The target was a STAS/SEC14 domain-containing protein from Sphingomonadales, possibly just one domain of it. The site spanned helices, strands and loops, including the proline-rich C-terminal tail.

Target: MFEITVDHERRLLRIVMHGFWDTEIMTAYSKAVREKLGELQRTVGCGYILINMVDYPIQSKEVAEGHAANLRIVKGRGEARVALVMQSALSKLQAARVAFDTGHSTFHSEAEALAWLFPEPRPPE

Starting nanobody: EVQLVESGGGLVQPGGSLRLSCVGSGRISDVLLYGWYRQAPGQEPEFLARITSGGFTAYADSVKGRFTISRDLAKSTVYLQMDYLKPEDTAVYYCNAEMRFPPTFAWGQGTQVTVSS

The predicted pose of the binder on its target:
Amino acid sequence: MFEITVDHERRLLRIVMHGFWDTEIMTAYSKAVREKLGELQRTVGCGYILINMVDYPIQSKEVAEGHAANLRIVKGRGEARVALVMQSALSKLQAARVAFDTGHSTFHSEAEALAWLFPEPRPPE
Amino acid sequence: EVQLVESGGGLVQPGGSLRLSCVGSGRISDVLLYGWYRQAPGQEPEFLARITSGGFTAYADSVKGRFTISRDLAKSTVYLQMDYLKPEDTAVYYCNAEMRFPPTFAWGQGTQVTVSS
Repeated sequence: MFEITVDHERRLLRIVMHGFWDTEIMTAYSKAVREKLGELQRTVGCGYILINMVDYPIQSKEVAEGHAANLRIVKGRGEARVALVMQSALSKLQAARVAFDTGHSTFHSEAEALAWLFPEPRPPE
Repeated sequence: EVQLVESGGGLVQPGGSLRLSCVGSGRISDVLLYGWYRQAPGQEPEFLARITSGGFTAYADSVKGRFTISRDLAKSTVYLQMDYLKPEDTAVYYCNAEMRFPPTFAWGQGTQVTVSS
């Protein structure tokens, strides 16, 4: 299953994924992400996406291809920076299968991901 | 590789107005948002305003209602219209660009604004 949270103040879409998915869950997810991303884009603009995959095991080829297709659309628009949160080397292999086209980075915690998503601007001295 | 050049600073009396310009060049298609910041000597930098690639704006409470950020896409230029200026607005004003990936900033060299009688 999945949860999607919109943070309008930070222009952030936060996604948490759990468990094994079938194609029905993948279709529902793709629809829900498109709806929430569209809402954010029409109000304040989305600049940042965080995907927590800590409890998300390696998925079928069809589900992995669905994630890759979604992330290619995000990259093609050039509108958002993407961070993935995962615990293990196996999860990193799954992310690599999805990742090569998308312009994202991976992290071991949400805290690290948020720090990377929202760097501190510092004017030159 | 985005370069930013500010202009439009100067001396103005209290209650007056100035418009700052920030001309961008280089890989401007990779910019997520543009922002204006200011810094007075011995002070921390202060966020003033930002504008996203989609045209959505946000302002610091200290300048809301007096400052307006806008942009001209054809000229690759971002503006800060500053009205009802106060001596407290005296600072060096910087524009910046937040890059989509990697998460870095491009900064202009700054333009001085002085509000004094």

The structures were predictions, and the binding changes came from a computational model scoring them, with nothing measured. Numbering ran sequentially along each chain, without an antibody scheme. All mutations were in the binder.

The first candidate combined L33V, F56V and P103T. L33 grazed target R11 and Y48, F56 lay against target R42 through G45, and P103 met target R81, W116 and P119. Introducing them gave a steep predicted decline in binding. No reliable pose emerged, though shrinking F56 and losing a rigid proline may have contributed.

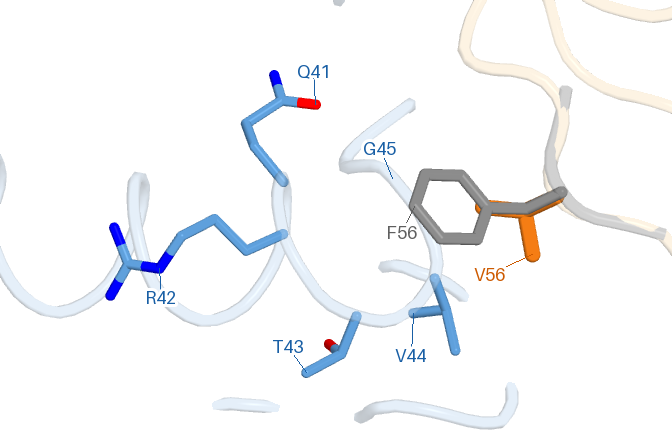
F56V laid onto the earlier pose near target Q41 through G45, with the old side chain gray, the new one orange and target residues blue. Throughout, dashed lines are the polar contacts of just the one model drawn; the text follows the consensus of the predictions, so the two can differ.

Next came R50N, F56H and A58R in CDR2. R50 sat near the like-charged target R11, F56 covered target R42 through G45, and A58 had no steady partner. The set was predicted to make a better binder and became the working design. N50 hydrogen-bonded to target R11, H56 to the target backbone at Q41, and R58 to that at H8 and E9. These bonds plausibly helped together, although R58 itself placed positive charge against target R11.

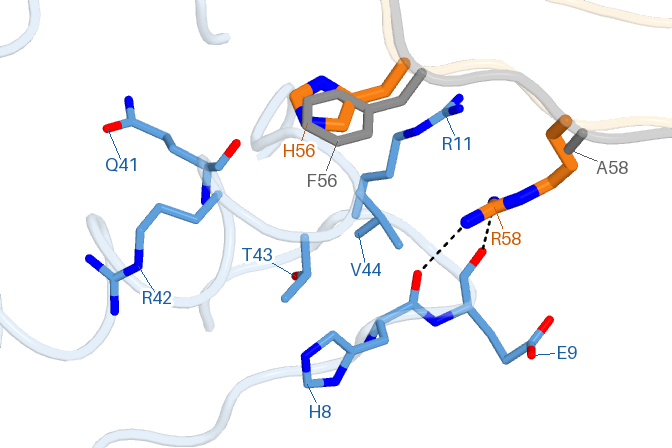
F56H and A58R near target H8, E9, R11 and Q41 through V44.

L32F, N50R and S53G altered a leucine resting on target G47 and Y48, the asparagine bonded to target R11, and an unengaged serine. Expected binding was much weaker than the working design's. The placement was uncertain, but renewed repulsion between arginines was a possible cause.

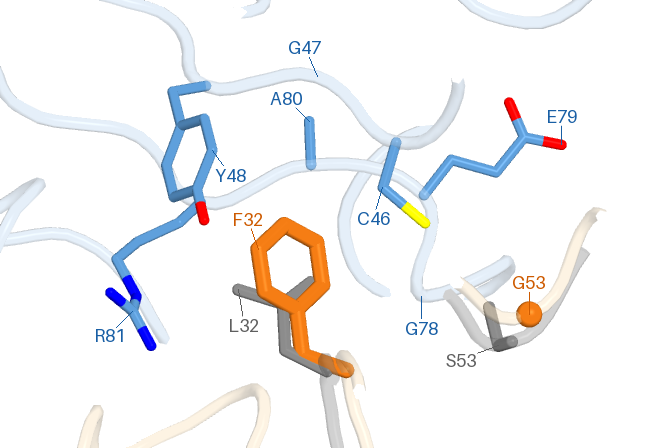
L32F and S53G near target G47, Y48 and E79.

N50R, H56F and R58N replaced the three CDR2 residues hydrogen-bonded to target R11, Q41, H8 and E9. Together they severely impaired predicted binding. R50 again faced the charge of target R11, F56 offered only packing, N58 made slight contact, and binder T52 left R11. Losing the polar network was the likely reason.

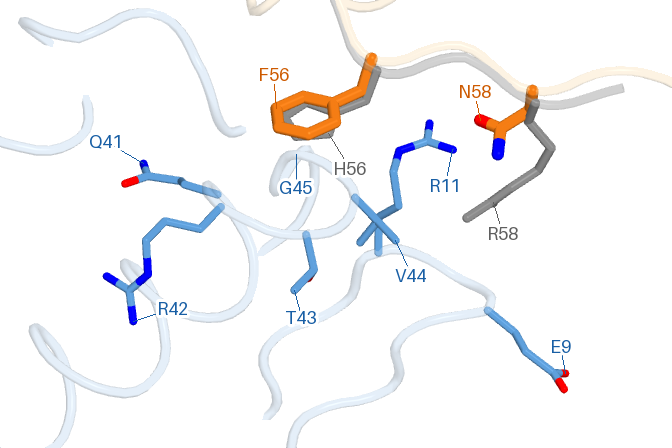
H56F and R58N near target E9, R11 and Q41 through G45.

Another candidate joined H56F and R58N with L33D, changing the two backbone-bonding residues and the leucine that brushed target R11 and Y48. The result was a large predicted drop in binding. D33 formed a salt bridge with target R11, but N50 lost its bond there, F56 only packed and N58 disengaged. One new ion pair apparently could not cover those losses.

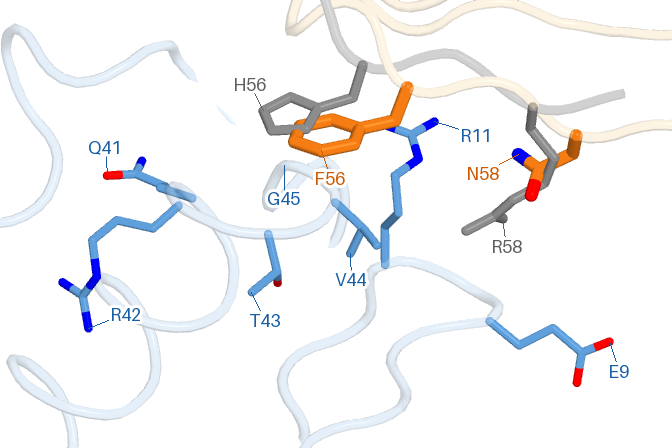
H56F and R58N beside target E9, R11, T43 and V44.

R58Q, E98M and M99Q followed. R58 bonded to the target's H8 and E9 backbone, E98 held target Y48 and R81 by a hydrogen bond and salt bridge, and M99's backbone bonded to R81. They were predicted to leave a far poorer binder, with no dependable pose. Methionine could reproduce neither of the glutamate's interactions, which may have mattered.

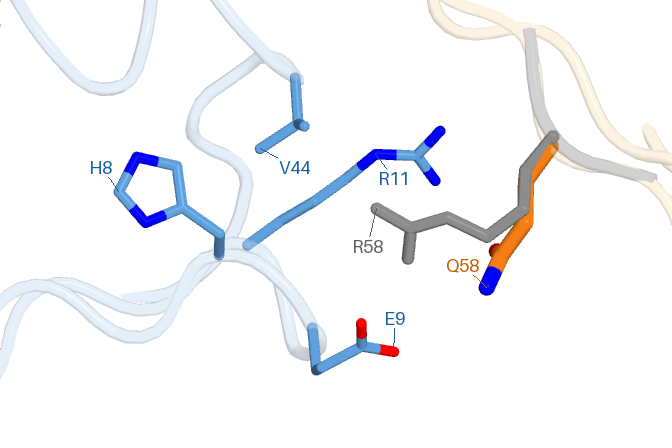
R58Q laid onto the earlier pose near target H8, E9 and R11.

T52I, P103F and F105W enlarged residues touching, respectively, target R11; R81, W116 and P119; and P119 through P121. Binding was expected to be much weaker. The model could not place this variant convincingly, so crowding remained only a guess.

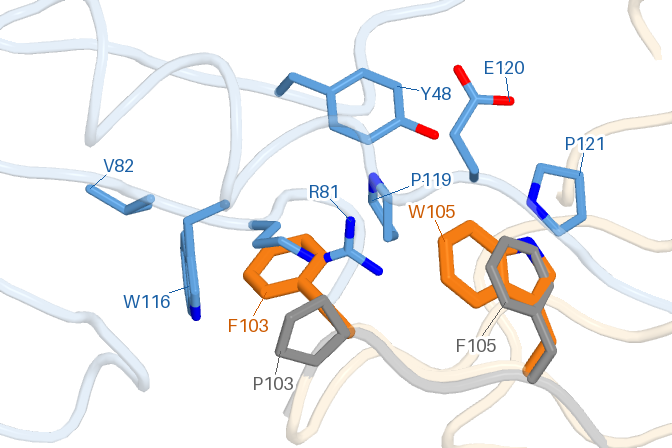
P103F and F105W laid onto the earlier pose near target R81, W116 and P119 through P121.

L32M, S53G and E98G changed the leucine on target G47 and Y48, the free serine, and the glutamate holding target Y48 and R81. They sharply reduced predicted binding, and no pose was trustworthy. Removal of the E98 carboxylate was again a suspect.

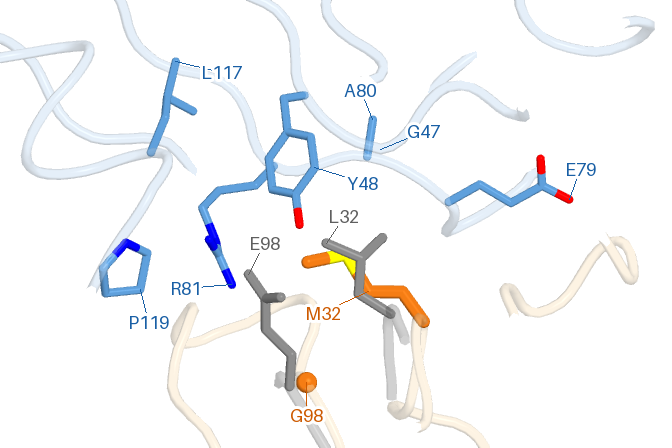
L32M and E98G laid onto the earlier pose near target G47, Y48 and R81.

L33I, R58K and F105L were conservative mutations of residues that skimmed target R11 and Y48, bonded to target H8 and E9, and covered target P119 through P121. They brought a large predicted decline. I33 stayed peripheral, K58 gained a salt bridge to target E9 but lost H8 and R11, and L105 lost target E120. Arginine's broad hydrogen-bonding group and a flat ring on the prolines may have been hard to replace.

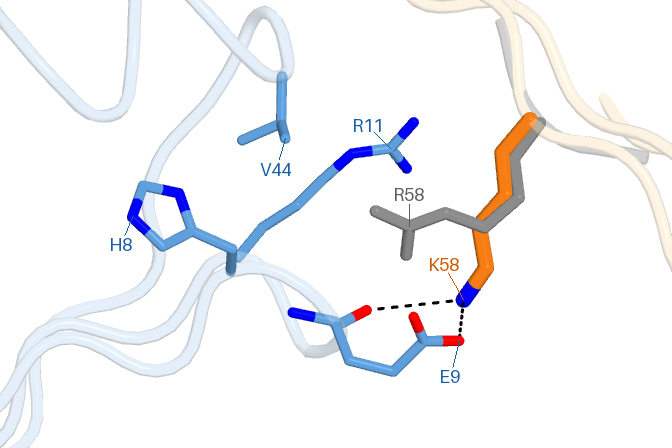
R58K near target H8, E9 and R11.

G54R, R100I and F101W came next. G54 had no steady contact, R100 touched target G78 and A80 and bonded to R81 through its backbone, and F101 met target G103, H104 and W116. The candidate was predicted to be a better binder and became the working design. R54 formed a salt bridge with target E79 and touched Q41, despite the nearby positive R77. I100 kept the backbone bond while packing along target G78 through R81, and W101 added target S105. Charge pairing and wider packing probably shared the credit.

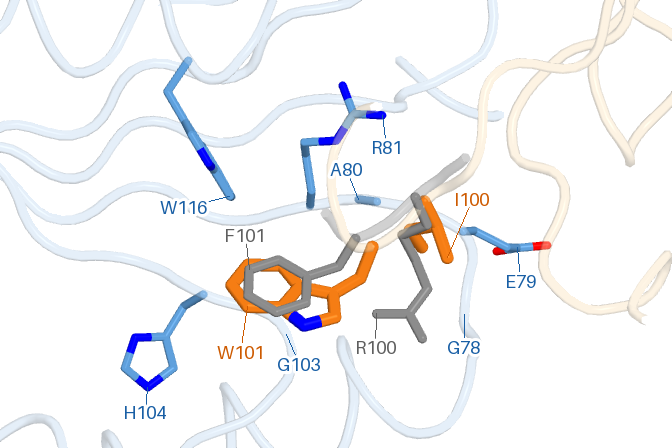
R100I and F101W near target G78 through R81, G103, H104 and W116.

L33F, R54H and F105Y replaced the loose leucine near target R11 and Y48, the arginine paired with target E79, and the ring on the target's tail. Expected binding fell far below the working design's. F33 packed on target R11 and Y48, and Y105 bonded to the target's P119 backbone. However, H54 held E79 without a salt bridge, and binder T52 and I100 shed contacts, which perhaps outweighed the gains.

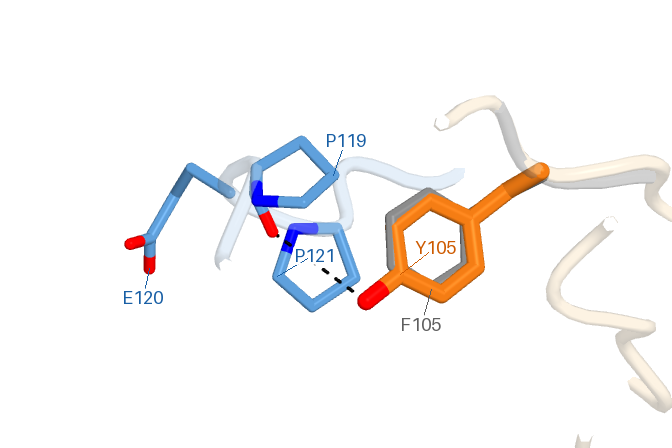
F105Y near target P119, E120 and P121.

L32K, N50K and F105Y altered residues on target G47, Y48 and E79, on R11, and on P119 through P121. They greatly impaired predicted binding and left the pose unresolved. Lysine at position 50 may have revived the repulsion with target R11.

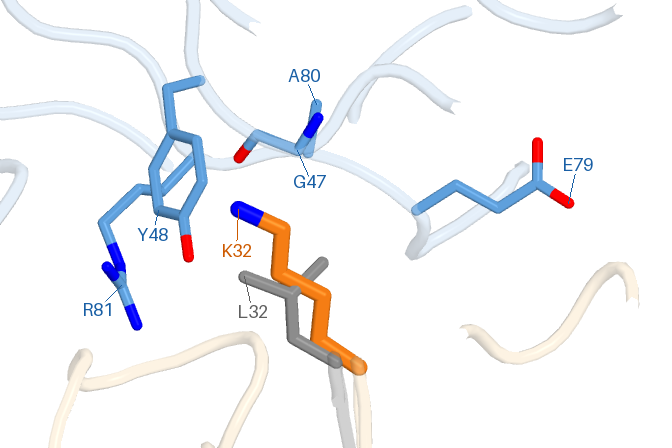
L32K laid onto the earlier pose near target G47, Y48 and E79.

L33N, S53G and P102S involved lightly engaged residues: L33 grazed target R11 and Y48, S53 grazed target E79, and P102 had no steady partner. Introducing them gave a predicted improvement, and all three entered the working design. N33 hydrogen-bonded to target Y48, while G53 made no steady contact. The backbone bond to target R81 passed from I100 to S102, and W101 shifted from target W116 to K75 and G78. The added bond and a rearranged CDR3 were plausible causes. S53G had also appeared in two rejected candidates, so its own effect was unclear.

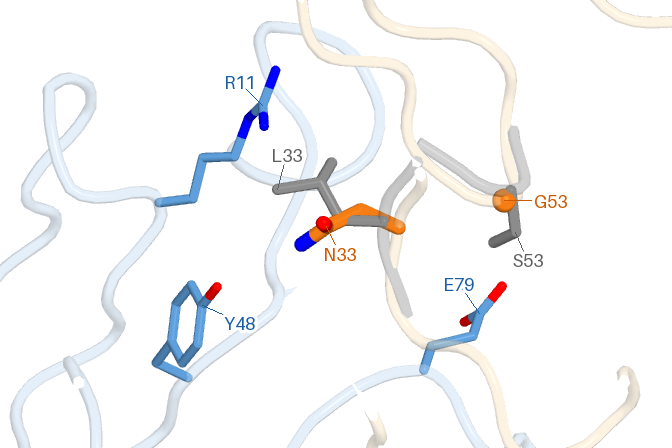
L33N and S53G near target R11, Y48 and E79.

R58Y, S102T and F105I changed residues bonded to the target's H8 and E9 backbone, bonded to target R81, and resting on target P119 and P121. They were predicted to make a much poorer binder. T102 and I105 retained their partners, whereas Y58 only brushed target R11, pointing tentatively to the lost arginine bonds.

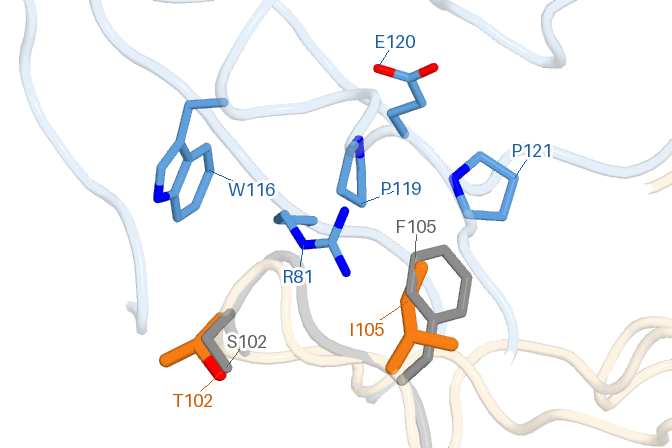
F105I and S102T near target R81, P119 and P121.

H56F, W101L and F105L replaced a histidine bonded to the target's Q41 and R42 backbone, a tryptophan on target K75 and G78, and the ring on target P119 and P121. Binding was expected to be far weaker. F56 packed without hydrogen bonds, L101 reached only target G103, and L105 kept only P121. Lost bonds and reduced aromatic surface could both have contributed.

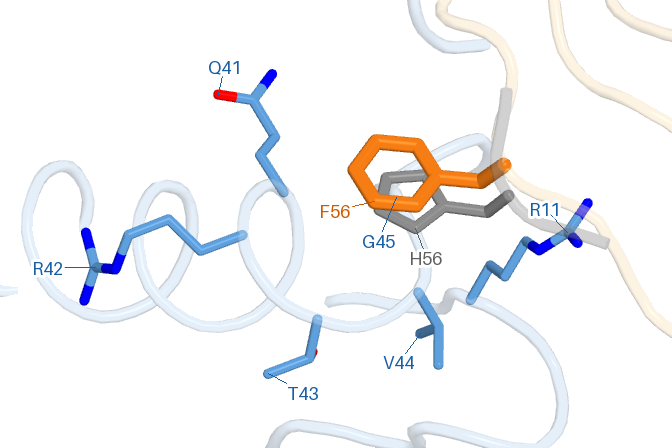
H56F near target Q41 through G45.

L32V, N33D and P103V altered the leucine on target G47, Y48 and E79, the asparagine bonded to target Y48, and the proline on target W116 and P119. They markedly impaired predicted binding. With no credible pose, contacts could not explain why.

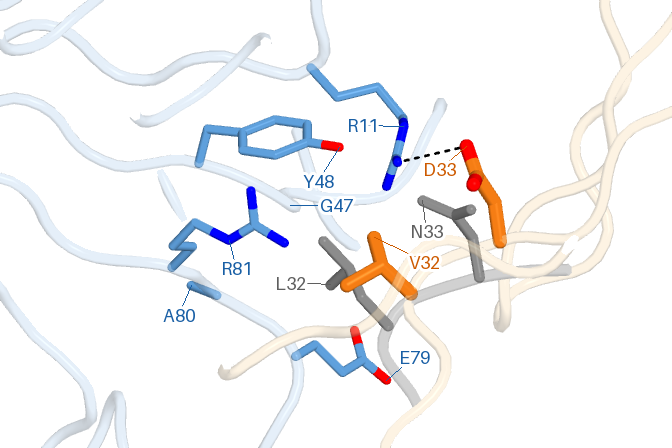
L32V and N33D near target G47, Y48 and E79.

The best design overall was the one completed by L33N, S53G and P102S, retaining R50N, F56H, A58R, G54R, R100I and F101W. It had a confidently modelled interface and far better predicted binding than the start.

Final nanobody: EVQLVESGGGLVQPGGSLRLSCVGSGRISDVLNYGWYRQAPGQEPEFLANITGRGHTRYADSVKGRFTISRDLAKSTVYLQMDYLKPEDTAVYYCNAEMIWSPTFAWGQGTQVTVSS

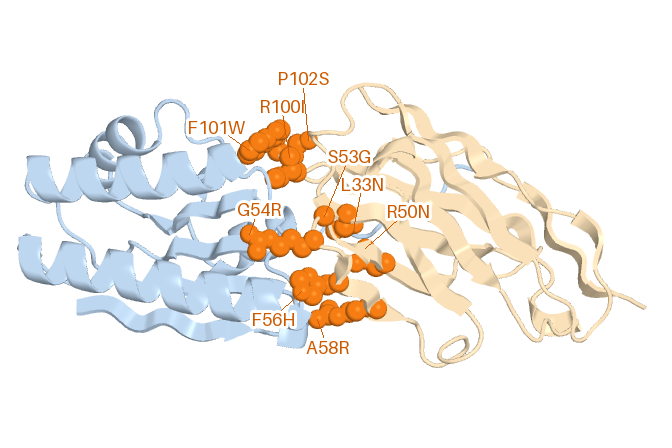
The final complex, with the target pale blue, the binder pale orange and side chains differing from the start as orange spheres.

The predictions favored a polar CDR2: neutral N50 for target R11, R54 for target E79, and the hydrogen-bond donors H56 and R58 for the target backbone at Q41 and R42 and at H8 and E9. Around target Y48 and R81, they favored L32 for packing, N33 for a hydrogen bond, acidic E98, and backbone bonds from M99 and S102. Hydrophobic I100 and W101 sat on target G78, while P103, F105 and framework Y37, P45, Y94 and W107 lined the target's proline-rich tail.

The predictions disfavored candidates that put positive charge at binder position 50, removed the hydrogen-bonding side chains at 56, 58 or 98, or replaced L32, P103 or F105, even conservatively. Because mutations always came in groups, these preferences described combinations, and no single residue's contribution was isolated.